Q: How does a small helical protein grip a surface where greasy side chains lie beside hydroxyl groups and positively charged arginines? That is the problem posed by this site on a DUF7053 domain-containing protein from Tulosesus angulatus.

The target sequence is: MAILTSSRNFTYESHIKAPVQEVIAFLQDAPSLASQSPVFISIHIHPDTSTTEPYWHVITERVPIVGSIETSTRIRVRFLPTAEGVSCTVRASLGVRMQTDYVVEEKSEGESLLKESTTMKASVFLINFTYPIMRDAHKTIIDSIAARAVQSGGLKL

The starting minibinder, 93 residues long, is: NKKLKKQILHILILIYNFIAEQPISKKDKKEIKEKADKAKKKYNSGDVTKKELIKIAKELKDLVKKFVKNPEDFEFVMQLLEKILKEIEKLDN

Modelled complex:
């Protein structure tokens, strides 16, 4: 029995006034990255993760539905460090799946370009509901990193 | 209030469609899709009542109990329906 799925792609980028290695290090600290989300509640390492895959985390997030109706969900995210940033694999309820890649480019001394590329897969009936929620949250994450970079202490862990 | 009722009905329709995607018989799938279609007609007319929303939400709880086997999905949708019912009860008819 097959579920009809659809795929949506999202890209976003922002200039970050910080050295490239500071941005990469920030992205690779899973609690620091996850907490930039406007819907973030908590994060912890998945207790069943083997020693060969210690990168899996459970994140609890708020889910705005409509009006004052809000619920929460637990999602499973793998944060895999890469040479240029971090690769995130997301497994959420109702069969929603995402792959998000963050890549950081050096533009000049003390200035970086942070790029996101995300593919979301979900049921054709859910994709139009869930994609805008994800898009807005992901834009906010990147904008929050950009804003944080110009504050005292910046992106330093 | 009228906008919120319509928005709630939209969410309930999404839940009907989610249940119709479960590994269930063709007969059950057709019956659930017919219920989703009736709800969609109500949505398009824009004149859904509090009583109708309660009836739909309670029926969806029963359908979830019957047809949704994945525990994480069951928990999420049941929790959502309970929160929706609490909000519907606050509405004026």
């Amino acid at each position: 029995m097959a579920i009809l799925t659809s795929s949506r792609n999202f890209t976003y980028e922002s200039h970050i006034k910080a050295p490239v290695q500071e941005v990469i290090a920030f992205l690779q600290d899973a609690p620091s990255l996850a907490s930039q989300s406007p819907v973030f509640i908590s994060i912890h390492i998945h207790p069943d993760t083997s020693t060969t895959e210690p990168y899996w985390h459970v994140i609890t997030e708020r889910v705005p539905i409509v009006g004052s109706i809000e619920t929460s969900t637990r999602i499973r995210v793998r944060f895999l460090p890469t040479a240029e940033g971090v690769s995130c694999t997301v497994r959420a309820s109702l069969g929603v799946r995402m792959q998000t890649d963050y890549v950081v480019e050096e533009k000049s001394e003390g200035e970086s370009l942070l790029k996101e590329s995300t593919t979301m897969k979900a049921s054709v009936f859910l994709i139009n509901f869930t994609y805008p929620i994800m898009r807005d949250a992901h834009k906010t994450i990147i904008d929050s990193i950009a804003a944080r970079a110009v504050q005292s202490g910046g992106l330093k862990l | 209030n009228k906008k919120l009722k319509k928005q709630i009905l939209h969410i309930l329709i999404l839940i009907y469609n989610f249940i119709a995607e479960q590994p269930i018989s063709k007969k059950d799938k057709k019956e659930i899709k017919e219920k989703a279609d009736k709800a969609k007609k109500k949505y398009n007319s824009g004149d859904v009542t509090k009583k109708e929303l309660i009836k739909i939400a309670k029926e969806l709880k029963d359908l979830v109990k019957k047809f949704v086997k994945n525990p994480e999905d069951f928990e999420f949708v049941m929790q959502l329906l309970e929160k929706i019912l609490k909000e519907i009860e606050k509405l004026d008819n």

A: It needs to cover the nonpolar patches while leaving polar groups a partner or access to water. This binder approaches with helices 1 and 4. All structures here are computed, so every effect on binding is a prediction rather than a measurement. Each variant is compared with its parent, the best design so far.

Q: What does L14V+N17I+P23I do? On binder helix 1, L14 rests against target F129 and N17 against target F125, while P23, in a loop, has no steady partner.

A: It is predicted to impair binding. V14 only grazes target F125 and L126, although I17 still meets target F125. Binder I11 also loses target F129, and binder E21 its hydrogen bond to target S123. Valine may be too short here, but its effect is not isolated.

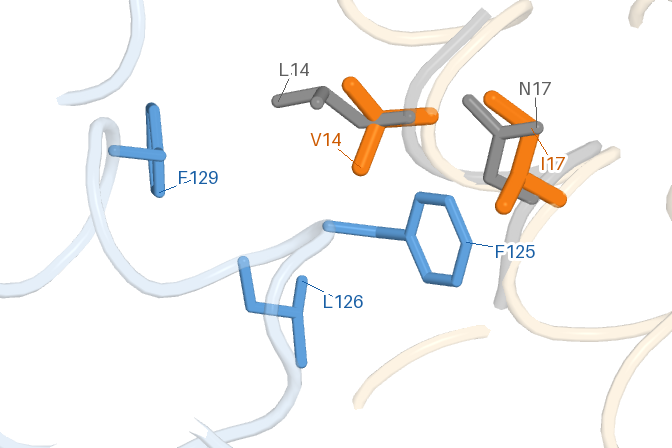
L14V+N17I near target F125, L126 and F129, with old side chains gray, new ones orange and target residues blue. In every panel, a dashed line is a polar contact in that particular model; the discussion ignores those that don't recur across predictions.

Q: What about K3M+N17K+K61Q? Of these, only N17 touches the target, at F125.

A: Predicted binding is about the same, so the starting design stays. K17 still lies against target F125, plausibly through the hydrocarbon part of lysine. Binder L14 loses target F129 and binder E21 its bond to target S123, without evident net cost.

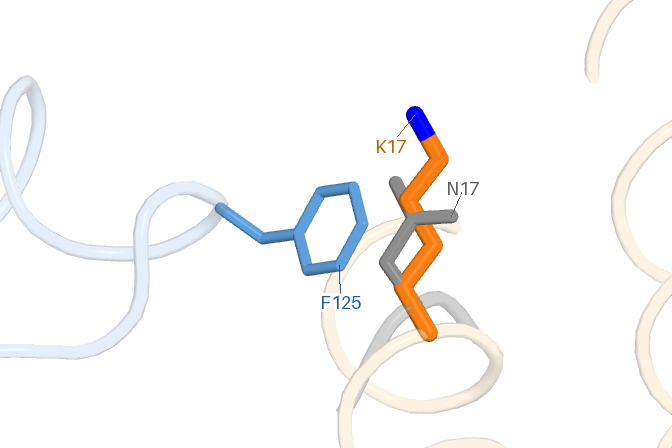
N17K beside target F125.

Q: In F18M+F76N, binder F18 starts against target L94, and F76, on helix 4, spans target V63, T71, T73, S93 and L94. What follows?

A: The variant is predicted to bind more weakly. M18 keeps target L94, while N76 hydrogen-bonds to target T73 and S93. Those bonds, and new polar contacts elsewhere, probably cannot replace the broad surface of a ring.

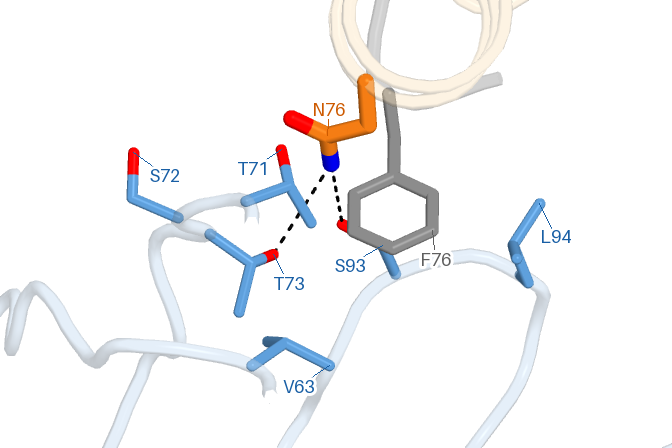
F76N among target V63, T71, T73, S93 and L94.

Q: And F18W+F74H? Again F18 touches target L94, whereas F74, on binder helix 4, makes no lasting contact.

A: This is predicted to improve binding, and both mutations pass into the new parent. W18 reaches target L126 as well as L94, while H74 still has no steady partner. The larger ring bridging two leucines is the likely reason, though the mutations are not separated. Binder L14 loosens from target F129, and binder E21 loses its bond to target S123.

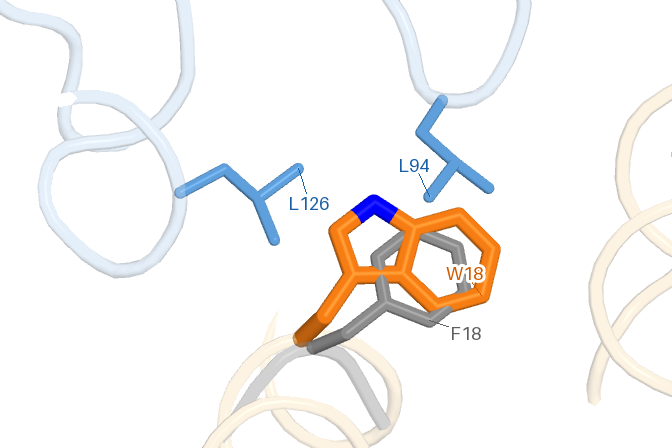
F18W with target L94 and L126.

Q: How does L14I+W18G+L80T fare? In this parent, L14 brushes target F125 and F129, W18 covers the two target leucines, and L80 meets target I65.

A: It is inferior by the score. I14 remains in light contact and T80 still meets target I65, but G18 has no steady contact. Losing the ring is a plausible cause, and binder E87 also gives up its hydrogen bond to target S68.

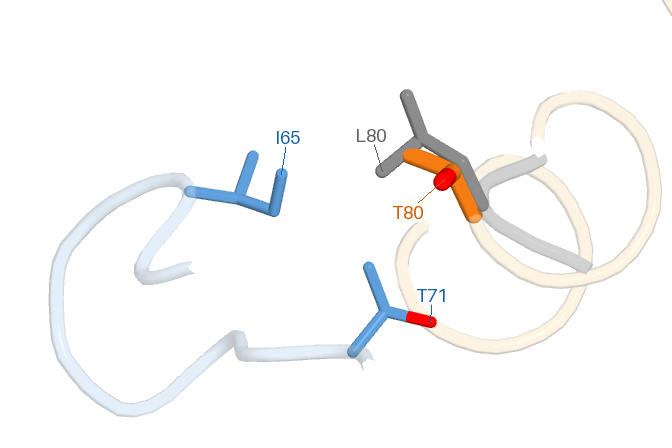
L80T near target I65 and T71.

Q: What comes of K2I+Q79E? K2 has no stable contact, and Q79, on helix 4, hydrogen-bonds to target T71.

A: The score is essentially level, and the parent is kept. I2 finds no partner, and E79 only skims target T71 and S72. That suggests the glutamine's hydrogen bond is worth little, perhaps because water can take its place.

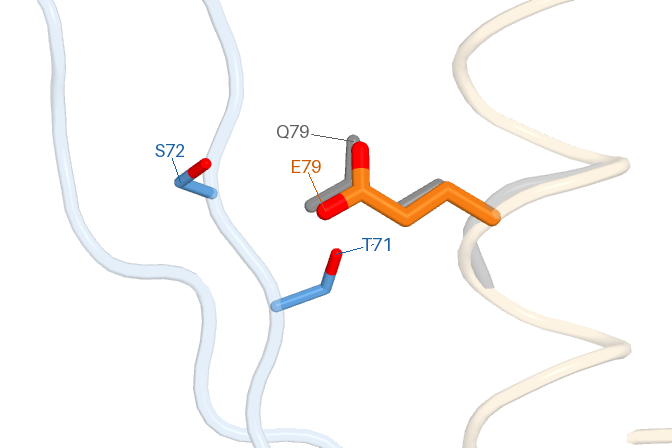
Q79E beside target T71 and S72.

Q: And L14G+Q22Y? L14 only lightly touches target F125 and F129, and the binder's loop residue Q22 has no regular partner.

A: Binding is predicted to be far weaker. G14 just grazes target F125, and Y22 makes no steady contact. The contacts do not explain so large a drop. Glycine may destabilize helix 1, though an effect of the tyrosine cannot be excluded.

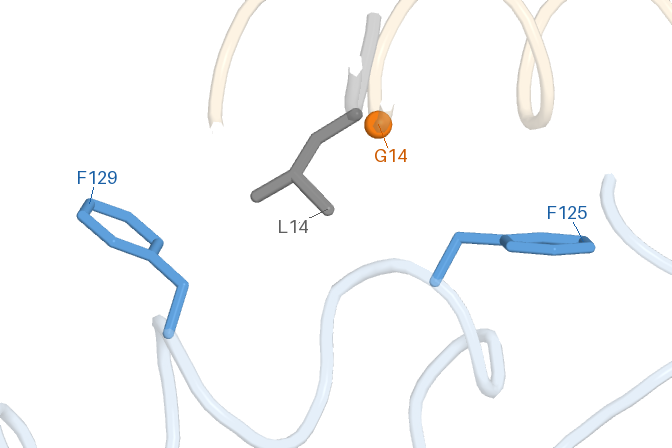
L14G near target F125 and F129.

Q: K5L+N17L puts two leucines on helix 1, where K5 lacks a target partner and N17 lies against target F125. Does it matter?

A: Predicted binding hardly changes, and neither mutation is kept. L17 retains the same contact, and L5 gains none. Asparagine, lysine and leucine all seem acceptable beside that ring.

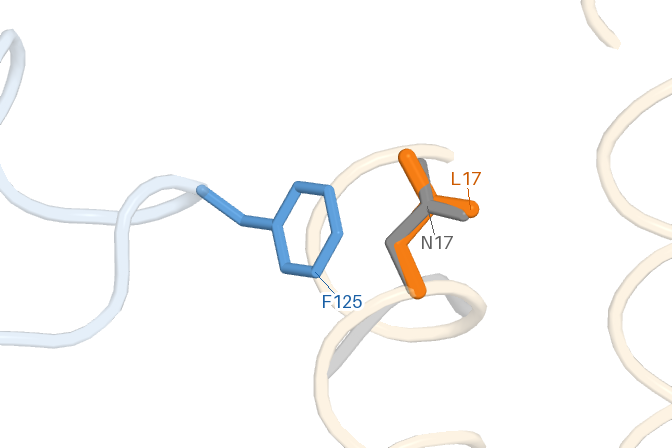
N17L beside target F125.

Q: What of I11V+N17K, given that I11 touches target I65 and F129, and N17 target F125?

A: It roughly ties with the parent, which stays. V11 keeps target I65 but loses F129, and K17 holds target F125. Position 11 apparently tolerates the loss of one carbon.

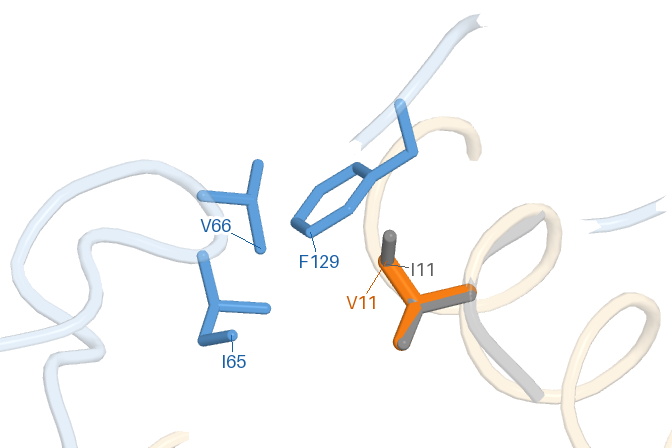
I11V among target I65, V66 and F129.

Q: In L4F+E72L+I84Y, binder L4 starts on target V66, E72 forms a salt bridge with target R76, and I84 meets target I69. What is the result?

A: It is predicted to impair binding severely. F4 covers target V66 and I69, and Y84 target I65 and I69, but L72 cannot form the salt bridge. Binder I8 loses target I69, binder I11 loses target I65, and binder E87 its bond to target S68. Both the missing charge and crowding by the new rings could contribute.

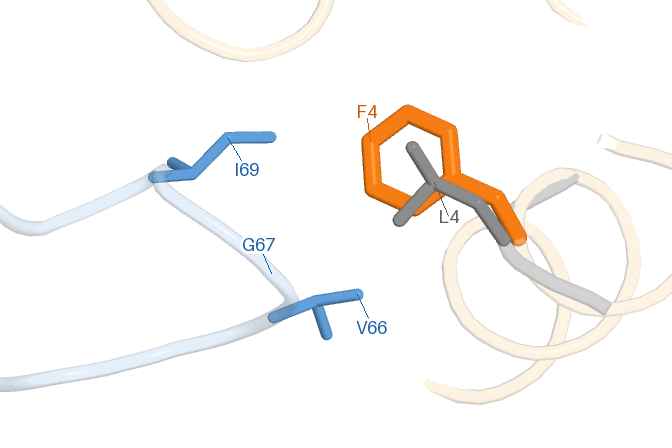
L4F near target V66, G67 and I69.

Q: How about L4Y+Q7G+Q79E? Binder L4 and Q7 both lean on target V66, and Q79 bonds to target T71.

A: This variant is predicted to bind more tightly and becomes the parent, with all three mutations. Y4 lies across target V66, G67 and I69 and hydrogen-bonds to target S68. G7 and E79 make only slight contacts. Binder I11 gains target V66, binder L14 regains target F129, and binder K83 bonds to the backbone of target E70. Since Q79E looks neutral earlier, the tyrosine is a likely contributor, perhaps given room by the glycine, but neither is tested alone.

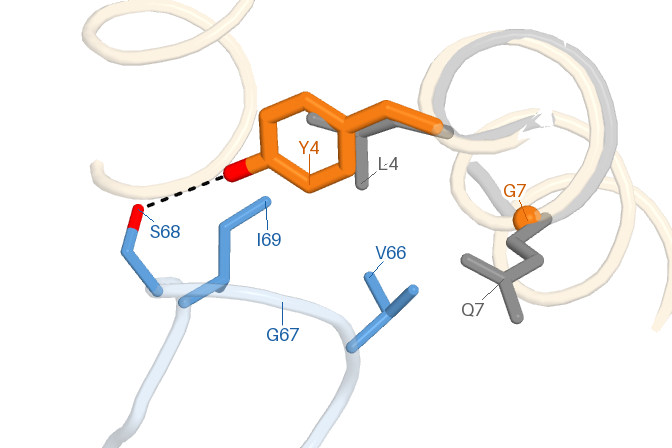
L4Y+Q7G beside target V66, G67, S68 and I69.

Q: What does I8F+E75K do, where I8 touches target I69 and E75 pairs with target R74?

A: By the score, it is inferior. K75 puts a positive charge near target R74, probably turning attraction into repulsion. F8 reaches target V66 and I69, but binder Y4 loses its hydrogen bond and binder I11 loses target I65 and V66, so the ring may be displacing its neighbors.

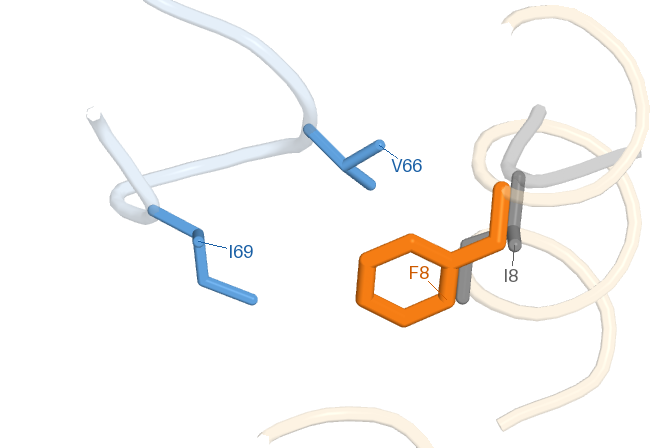
I8F with target V66 and I69.

Q: And W18V+E72G+E87L? W18 covers target L94 and L126, E72 pairs with target R76, and E87 bonds to target S68 while touching target I69.

A: Much weaker binding is predicted. V18 still reaches both leucines and L87 meets target V66 and I69, but the salt bridge disappears, as do both hydrogen bonds to target S68, from binder positions 4 and 87. These polar losses may add to the cost of a smaller side chain at 18.

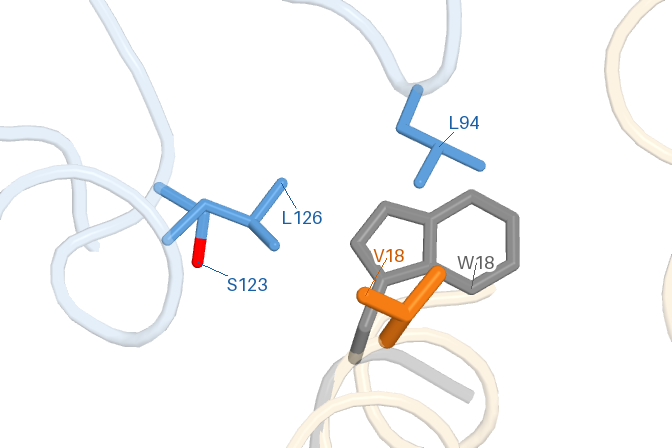
W18V near target L94, S123 and L126.

Q: In E21D+V77E+E79K, binder E21 starts against target F125, V77 against target L94, and E79 at the edge of target T71 and S72. What happens?

A: It is far inferior by the score. No reliable bound arrangement emerges, so new contacts cannot be described. One possibility is that a charge at binder position 77 is poorly tolerated beside the nonpolar target L94.

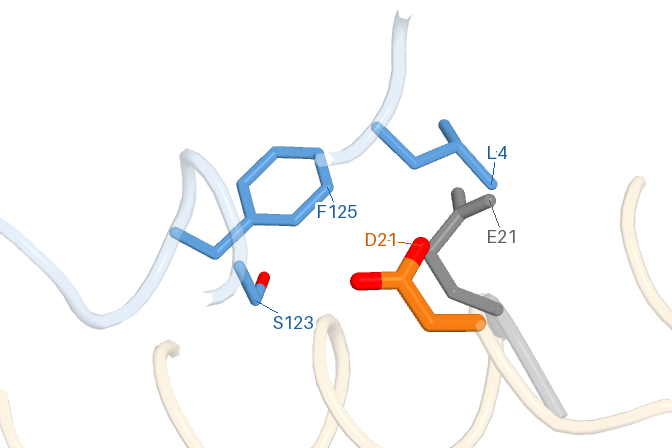
E21D, overlaid on the parent's pose, near target L4, S123 and F125.

Q: What about F76H+K83T? F76 now lies over target T71, T73, S93 and L94, and K83 hydrogen-bonds to target T71 and the backbone of target E70.

A: The pair is predicted to impair binding greatly. H76 keeps target T73, S93 and L94 but loses T71, and T83 merely brushes target I69 and E70. Together they probably loosen helix 4 from that target strand.

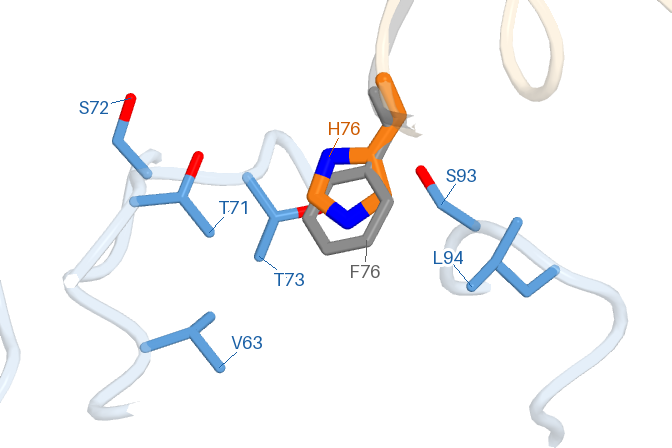
F76H among target T71, T73, S93 and L94.

Q: And E21I+F76H, with E21 starting against target F125 and F76 on that same patch?

A: It is predicted to bind more weakly. I21 touches target L4 and F125, and H76 bonds to the backbone of target S72. Yet the ring again loses target T71, and binder K83 loses its bond there too. Histidine seems a poorer fit than phenylalanine, and the milder drop hints that keeping K83 helps, though the accompanying mutations differ.

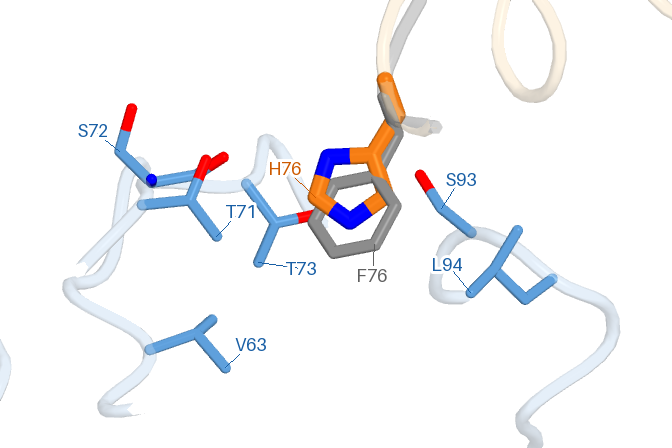
F76H with target T71, S72, T73, S93 and L94.

Q: Which design is best overall?

A: The one carrying L4Y+Q7G+F18W+F74H+Q79E. It is predicted to bind more tightly than the start, and its interface is modeled with confidence.

Its sequence is: NKKYKKGILHILILIYNWIAEQPISKKDKKEIKEKADKAKKKYNSGDVTKKELIKIAKELKDLVKKFVKNPEDHEFVMELLEKILKEIEKLDN

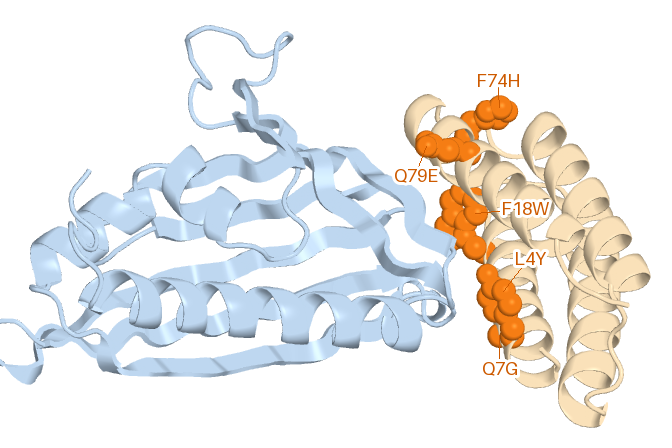
The whole final complex, with the target pale blue, the binder pale orange and side chains that differ from the start as orange spheres.

Q: What does this target want from a binder?

A: The predictions favor three well-placed binder rings: tyrosine at 4, covering target V66 and I69 and bonding to target S68; tryptophan at 18, across target L94 and L126; and phenylalanine at 76, over target T71, T73, S93 and L94. Aliphatic side chains at binder positions 8, 11, 14, 77, 80 and 84 fill in around them. On the polar side, binder E72 and E75 pair with target R76 and R74, while binder K83 and E87 hydrogen-bond along the target stretch from S68 to T71. Binder positions 17 and 79 look more permissive.

Because the mutations come in groups, single-position lessons remain inferences. Still, the predictions argue against polar replacements at 76, shrinking 14, 18 or 83, extra rings at 8 or 84, a charge at 77, and removing or reversing the charges that face the target's arginines.